# Side-chain replacements in a minibinder for an ArsR family regulator

The target was a bacterial ArsR family transcriptional regulator.

Target sequence: MEELSNVADNLKLLGDKTRLAMLSLLKEREWCVCEFVAIFEISQPAISQHLRKLKAQGIVKENKRGQWVYYSLNIADKPYIQAVLDQMPDSKTILSSLNKEQINAVCE

Starting binder sequence: SRVARQRRRVRQFAREHFFDGEGEPELRRLIRELIELLAENGEEELAEDLRRILEENEQPFQNEQERRQFAFRVLLVLNRLRRRLRRRQRQQNQ

Modelled complex:
């Protein structure tokens, strides 16, 4: 069981649209930084920063395969994160949503 | 522009290609159409990059890794194209 402050910090990390989408894609398979950069069309430093934040909290883990570094989910001990990700749509639907947001900014 | 619209069509199919190969024939057609548009619009370097990707991958993929690599290479060219289109738009607005 995690302390309240850790749960709050992790939920704040999930509150970022890009990180949430990255985590949702990770439900289905491992991804490397280059693939995330290609998919999201944002800079490599920005993708790497998102991954560092997630890794620092133990939400993702690295696997080296030759010269490539892949990321996978590491949330067996964080069922509240799994619960959030279970509510996310499938990867193709998430990618379609990202296309619309690139064309048009979301307003509240 | 026609180039920007075709880039978005290719991008959607290329991203889905990471997950399965169901859209592969359409992706290849869309890439060929983009190659023609790029050549017509002075982007011969990017057009040639896409031609090379298609030529190097004419045979059926042997595994998921090859399919993902093909999709990845296409997306890299599309990202470079996006940057060139954005640069041209900024210069036009200056």
């Amino acid at each position: 069981m995690e302390e309240l402050s850790n749960v709050a910090d992790n939920l704040k990390l999930l509150g970022d649209k890009t990180r949430l989408a990255m985590l949702s894609l990770l439900k289905e398979r491992e991804w490397c930084v280059c693939e995330f950069v290609a998919i999201f069309e944002i800079s490599q430093p920005a993708i790497s920063q998102h991954l560092r934040k997630l890794k620092a909290q133990g939400i993702v883990k690295e696997n080296k395969r030759g010269q490539w570094v892949y990321y996978s989910l590491n949330i067996a001990d964080k069922p509240y994160i799994q619960a959030v990700l279970d509510q996310m749509p499938d990867s193709k639907t998430i990618l379609s949503s990202l296309n619309k947001e690139q064309i048009n900014a979301v307003c509240e | 522009s026609r180039v920007a619209r075709q880039r978005r069509r290719v991008r959607q199919f290329a991203r889905e290609h990471f997950f399965d190969g169901e859209g592969e024939p359409e992706l290849r057609r869309l890439i060929r159409e983009l190659i023609e548009l790029l050549a017509e619009n002075g982007e011969e370097e990017l057009a040639e990059d896409l031609r090379r990707i298609l030529e190097e991958n004419e045979q059926p993929f042997q595994n998921e890794q090859e399919r993902r690599q093909f999709a990845f290479r296409v997306l890299l060219v599309l990202n470079r194209l996006r940057r060139r289109l954005r640069r041209r738009q900024r210069q036009q607005n200056q």

All structures and binding outcomes here were computed rather than measured.

## F19R

Binder F19, in helix 1, rested against target L25, W31, S91 and L95. Predicted affinity worsened greatly with F19R. No reliable pose emerged, but a charged side chain probably suited this largely nonpolar patch poorly.

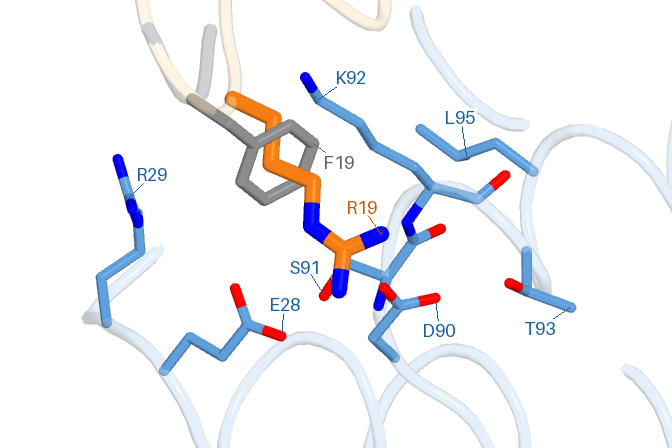
F19R overlaid on the earlier pose, with the old side chain gray, the new one orange and target residues, including S91, K92 and L95, blue. Each close-up shows one of several predicted models, with close polar atoms joined by dashes; a bond that most other predictions lack is treated as absent in the text.

## R68W

Binder R68, in helix 4, formed a salt bridge with target E35 and a hydrogen bond to the E30 backbone, while lying against the like-charged R29. With R68W in place, predicted binding was weaker than for the starting design. The pose was uncertain, but losing the salt bridge was a plausible cause.

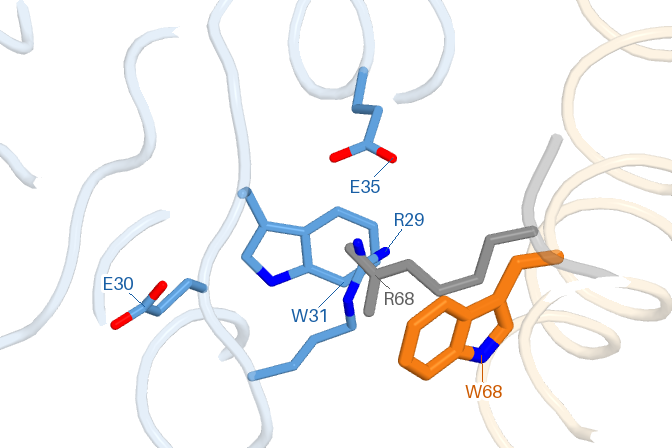
R68W beside target R29, E30, W31 and E35.

## F19R and N79R

F19R was paired with a replacement at binder N79, in helix 4, which grazed target V37, A38 and E41. Where both were made, predicted affinity fell far below that of the start. The contacts were unresolved, though F19R alone had been enough for a large loss.

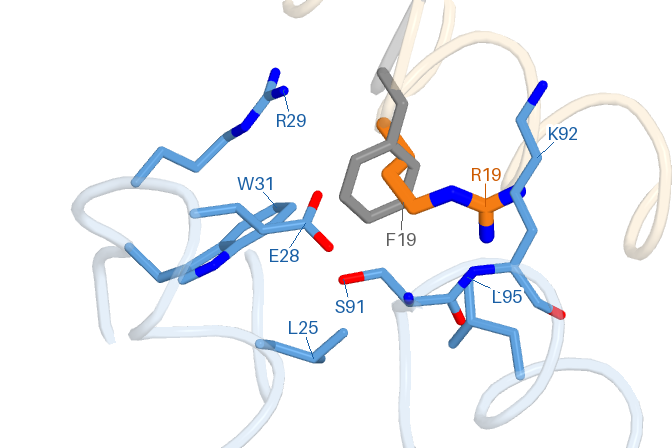
F19R overlaid on the earlier pose, near target L25, W31 and L95.

## F18W, N79V and R82Y

Binder F18 lay against target W31, E35 and I39, while binder N79 skimmed the surface and R82 paired with target E41. In simulations, the triple mutant was predicted to bind less favorably than the start. It could not be placed reliably, leaving crowding by tryptophan and a lost salt bridge as possible causes.

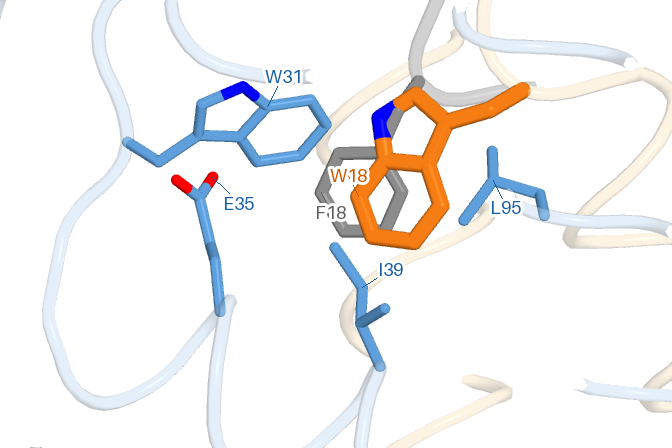
F18W among target W31, E35, I39 and L95.

## Q12I, R15V and F19I

Binder Q12 and R15 hydrogen-bonded to target N99, and R15 also met target I39 and L95, beside the patch under binder F19. The mutant was predicted to be about as good a binder as the start, which was retained.

In a shifted pose, I12 touched target N99, V15 touched target L95 and N99, and I19 made little contact. New interactions, including a salt bridge from binder D20 to target R29, may have offset the packing lost at binder positions 18 and 19.

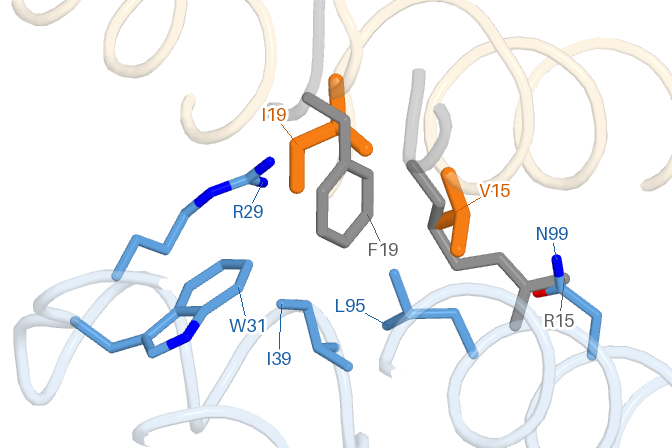
F19I and R15V near target W31, L95 and N99, with the old binder overlaid on the new pose.

## F19Y and D20H

Binder F19 covered the nonpolar patch, and D20, in the following loop, paired with target K92. Computed affinity worsened sharply from the start, and no dependable pose was found. Burial of a hydroxyl group, loss of the charge pair, or both could have been responsible.

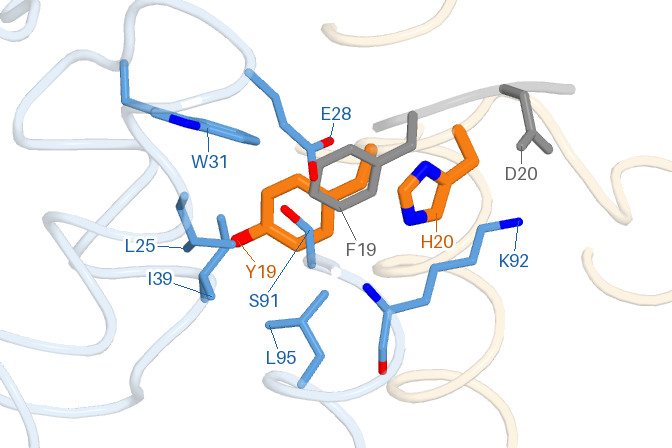
F19Y and D20H overlaid on the earlier pose, near target W31, K92 and L95.

## Q12R and N79R

Binder Q12 hydrogen-bonded to target N99, whereas binder N79 made only glancing contact. With both arginines in place, modelled binding was weaker than for the start. The structure was too uncertain to explain why.

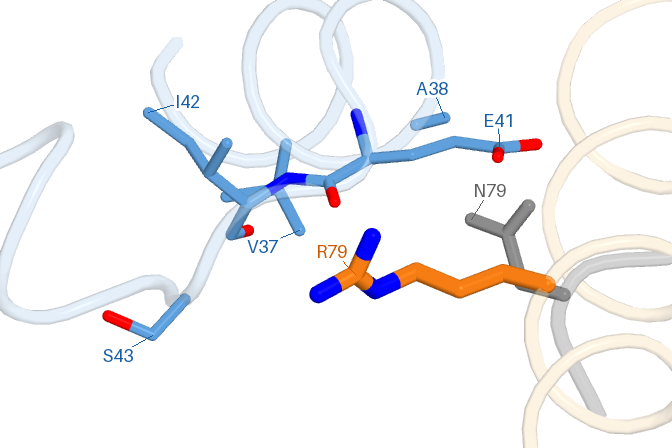
N79R beside target V37, A38 and E41.

## R7Y, D20N and R68M

Binder R7, D20 and R68 formed salt bridges with target E41, K92 and E35, respectively. Where all three were replaced, predicted affinity dropped steeply from the start. The pose was unresolved, but removing these complementary charges probably contributed.

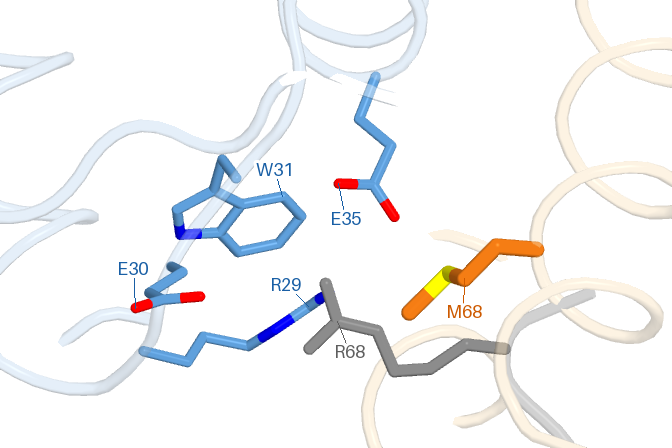
R68M beside target R29, E30 and E35.

## R15D and F72V

Binder R15 contacted target I39, L95 and N99, and binder F72, in helix 4, covered target C34, E35 and A38. In simulations, this mutant was predicted to bind more favorably than the start, and both replacements were carried forward.

D15 kept contact with target L95, and V72 with target E35. The pose shifted, bringing binder R8 against target I103 and binder Q65 against target Y70. Smaller side chains may have allowed a better seating, although neither replacement was tested alone.

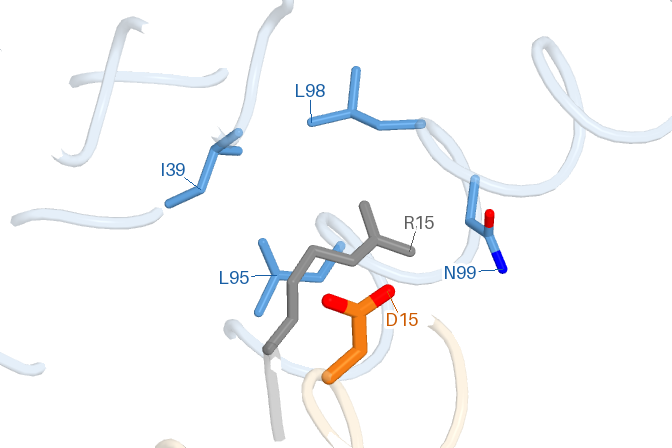
R15D near target I39, L95 and N99.

## R11Y and Q12L

In helix 1, binder R11 hydrogen-bonded to the target's I39 backbone and leaned on N99, which binder Q12 now only brushed. The mutant was predicted to be a far worse binder than the best design so far. Its placement was unreliable, but tyrosine may have failed to reproduce arginine's hydrogen bond.

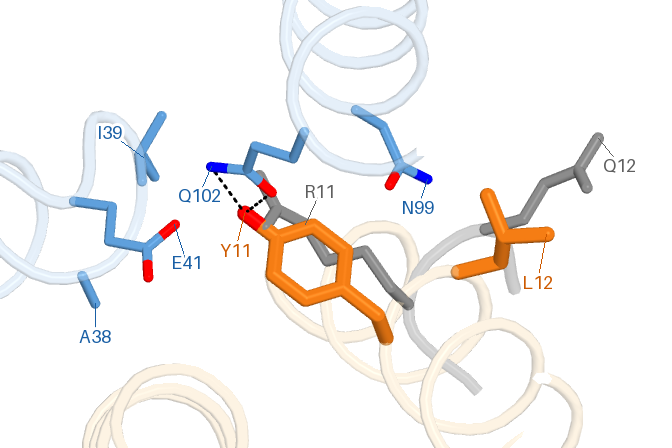
R11Y and Q12L near target I39, N99 and Q102.

## R68M

Binder R68 still engaged target E35 and the E30 backbone. With R68M alone, predicted affinity worsened greatly relative to the best design so far. Although no clear pose emerged, the result suggested that a long, flexible side chain was insufficient without arginine's charged, hydrogen-bonding tip.

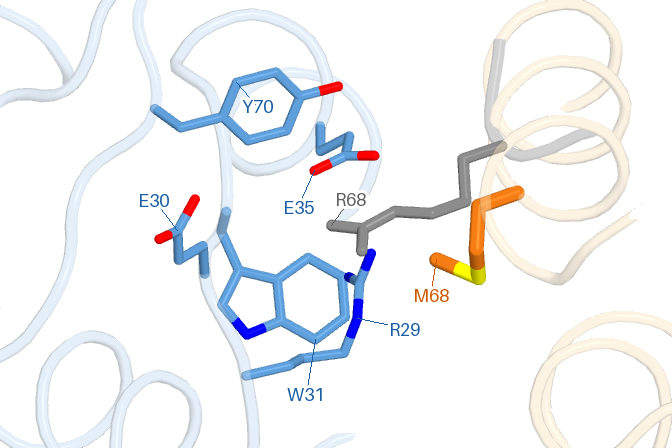
R68M near target E30, E35 and Y70.

## E16Y, F19S and R68T

Binder E16 made a backbone hydrogen bond with target K92, F19 rested on target W31, and R68 paired with target E35. With all three replaced, computed binding was much weaker than for the best design so far. The contacts were uncertain, but short polar residues at 19 and 68 probably gave up both packing and charge pairing.

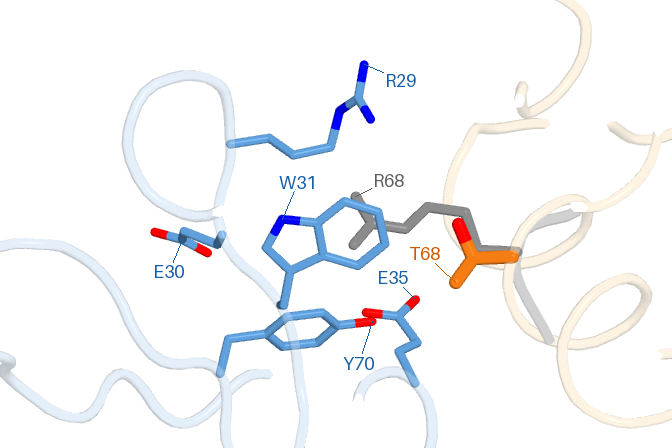
R68T overlaid on the earlier pose, near target E30 and E35.

## S1N, Q69W and Q89W

Binder S1 grazed the target's C-terminus. In helix 4, Q69 touched target W68, and Q89 hydrogen-bonded to the target's C107 backbone. Where these replacements were made, predicted affinity climbed, giving a new best design so far.

W69 lay against target C34 and W68, whereas W89 only brushed target V106 and E108, and N1 had no stable contact. The broader packing of W69 offered a plausible explanation, though its effect was not isolated.

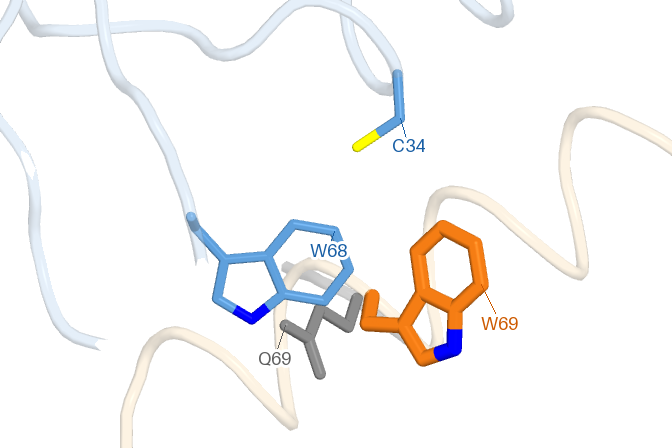
Q69W beside target C34 and W68.

## Q65R and W89Q

Binder Q65 hydrogen-bonded to the backbone of target R65 and touched target W68, while binder W89 made only light contact. From simulations of the complex, the mutant was expected to bind less favorably than the best design so far.

The new arginine hydrogen-bonded to target Y70 but approached target R65, and Q89 grazed target V106. Charge repulsion may have contributed, as may the loss of binder R7's salt bridge with target E41.

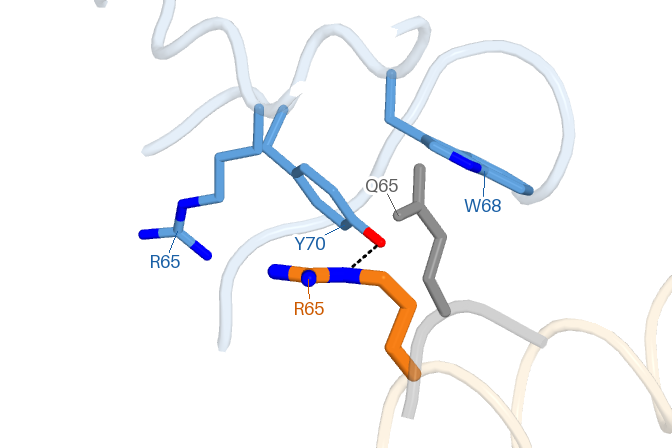
Binder Q65R beside target R65, W68 and Y70.

## R86E

Binder R86, late in helix 4, scarcely reached target Q102. R86E was predicted to be about as good a binder as the best design so far and was not kept. E86 merely skimmed target I103 and N104, suggesting that charge mattered little at this edge.

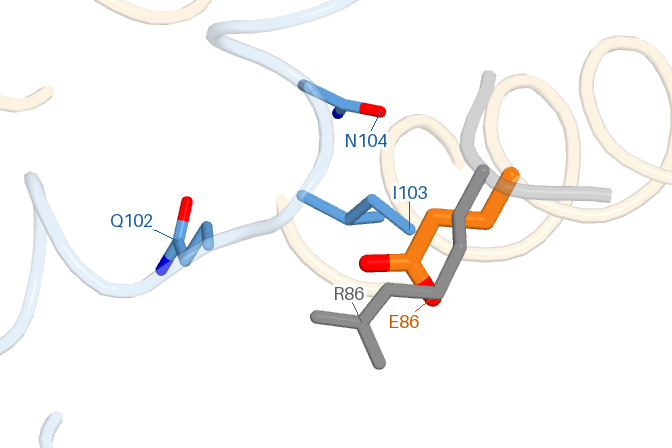
R86E near target Q102, I103 and N104.

## R11E and L76G

Binder R11 engaged the target's I39 backbone, and binder L76 rested on target A38. Predicted affinity worsened sharply against the best design so far, with no trustworthy pose. Glutamate's inability to donate the hydrogen bond was one possible cause, and glycine may also have removed packing and loosened helix 4.

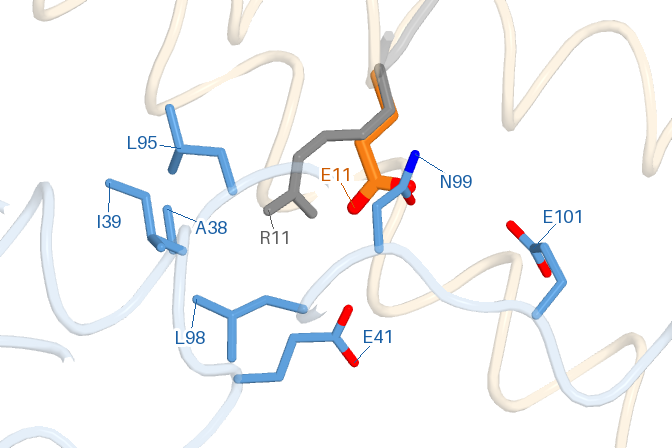
R11E overlaid on the earlier pose, near target I39, E41 and N99.

## Q65S, N79R and W89R

Binder Q65 and N79 hydrogen-bonded to the target backbone at R65 and A38, respectively, and binder W89 brushed the target's tail. With these replacements in place, modelled binding was weaker than for the best design so far.

S65 grazed target Y70, R79 lay against target E41, and R89 found no lasting partner. Losing the backbone hydrogen bonds may have outweighed contacts gained along helix 1.

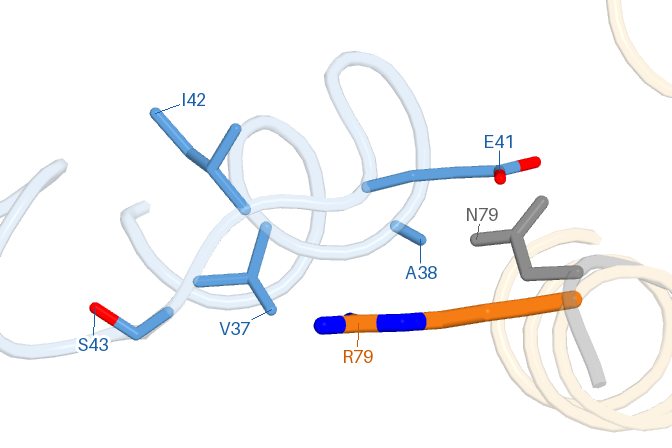
N79R near target A38, E41 and I42.

## R8L, Q12T and R68G

Binder R8 and Q12 lightly touched target N99, whereas binder R68 engaged target E30, E35 and Y70. Where all three were replaced, predicted affinity fell far below that of the best design so far. The pose was unresolved, but the loss was consistent with the earlier mutants lacking R68.

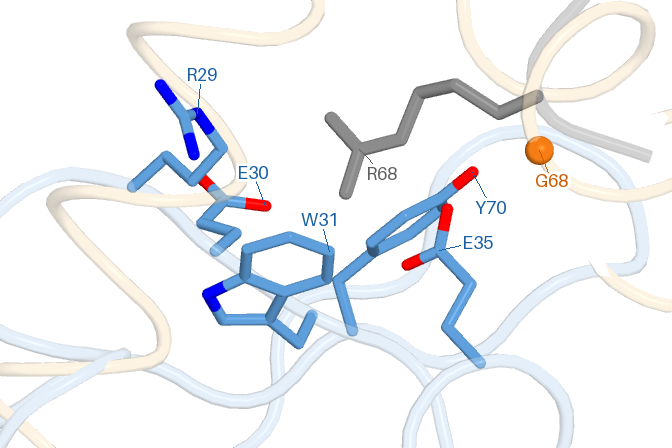
R68G overlaid on the earlier pose, near target E30, E35 and Y70.

## D15L

Binder D15 sat against target L95. In simulations, D15L was predicted to bind more favorably than the best design so far and was kept.

L15 contacted both target I39 and L95, and leucine probably suited these nonpolar neighbors better than a carboxylate did. Along the same helix, binder R7 and R11 gained hydrogen bonds to target Q102 and N99, respectively, and binder R8 paired with target E108.

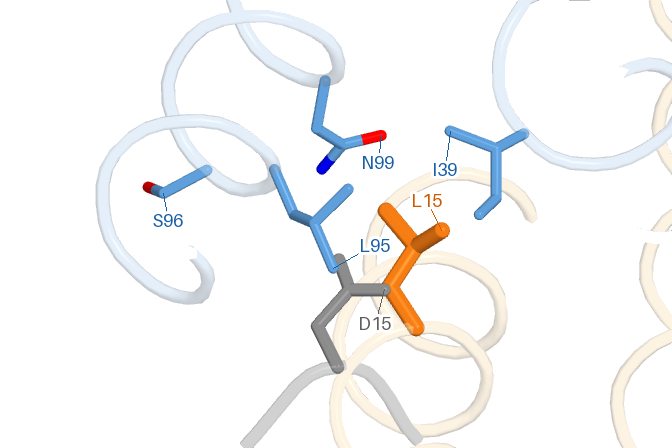
D15L beside target I39, L95 and N99.

## The resulting design

The best design overall carried S1N, R15L, Q69W, F72V and Q89W. It was predicted to bind far better than the start, with a confidently modelled interface.

Final sequence: NRVARQRRRVRQFALEHFFDGEGEPELRRLIRELIELLAENGEEELAEDLRRILEENEQPFQNEQERRWFAVRVLLVLNRLRRRLRRRWRQQNQ

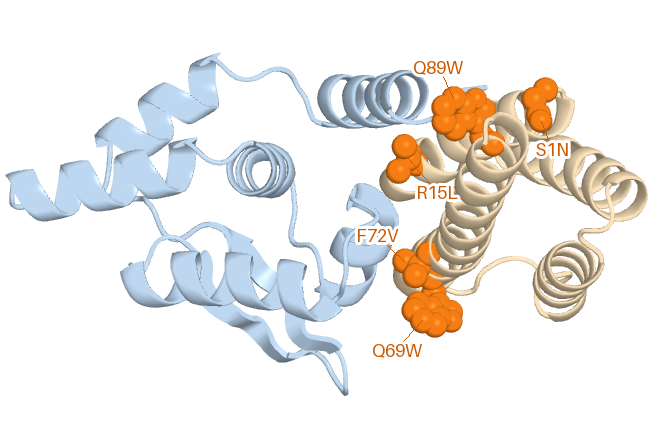
The final complex, with the target pale blue, the binder pale orange and side chains differing from the start as orange spheres.

In binder helix 1, the predictions favored nonpolar side chains, L15, F18 and F19, over target W31, I39 and L95. Beside them, arginines at 7 and 8 paired with target E41 and E108, and R11 supplied hydrogen bonds to target I39, N99 and Q102.

In helix 4, they favored arginine at 68 for target E35 and the E30 backbone. Tryptophan at 69 and the smaller valine at 72 were favored too, though only tested alongside other replacements. Binder L75, L76 and N79 covered target A38, while binder E64 and R82 complemented target R29 and E41.

The predictions argued most clearly against replacing R68 or putting arginine at 19, and they preferred leucine to aspartate at 15. Combined mutants also cautioned against removing R11, making position 19 more polar, or giving up the hydrogen bonds from binder Q65 and N79 to the target backbone.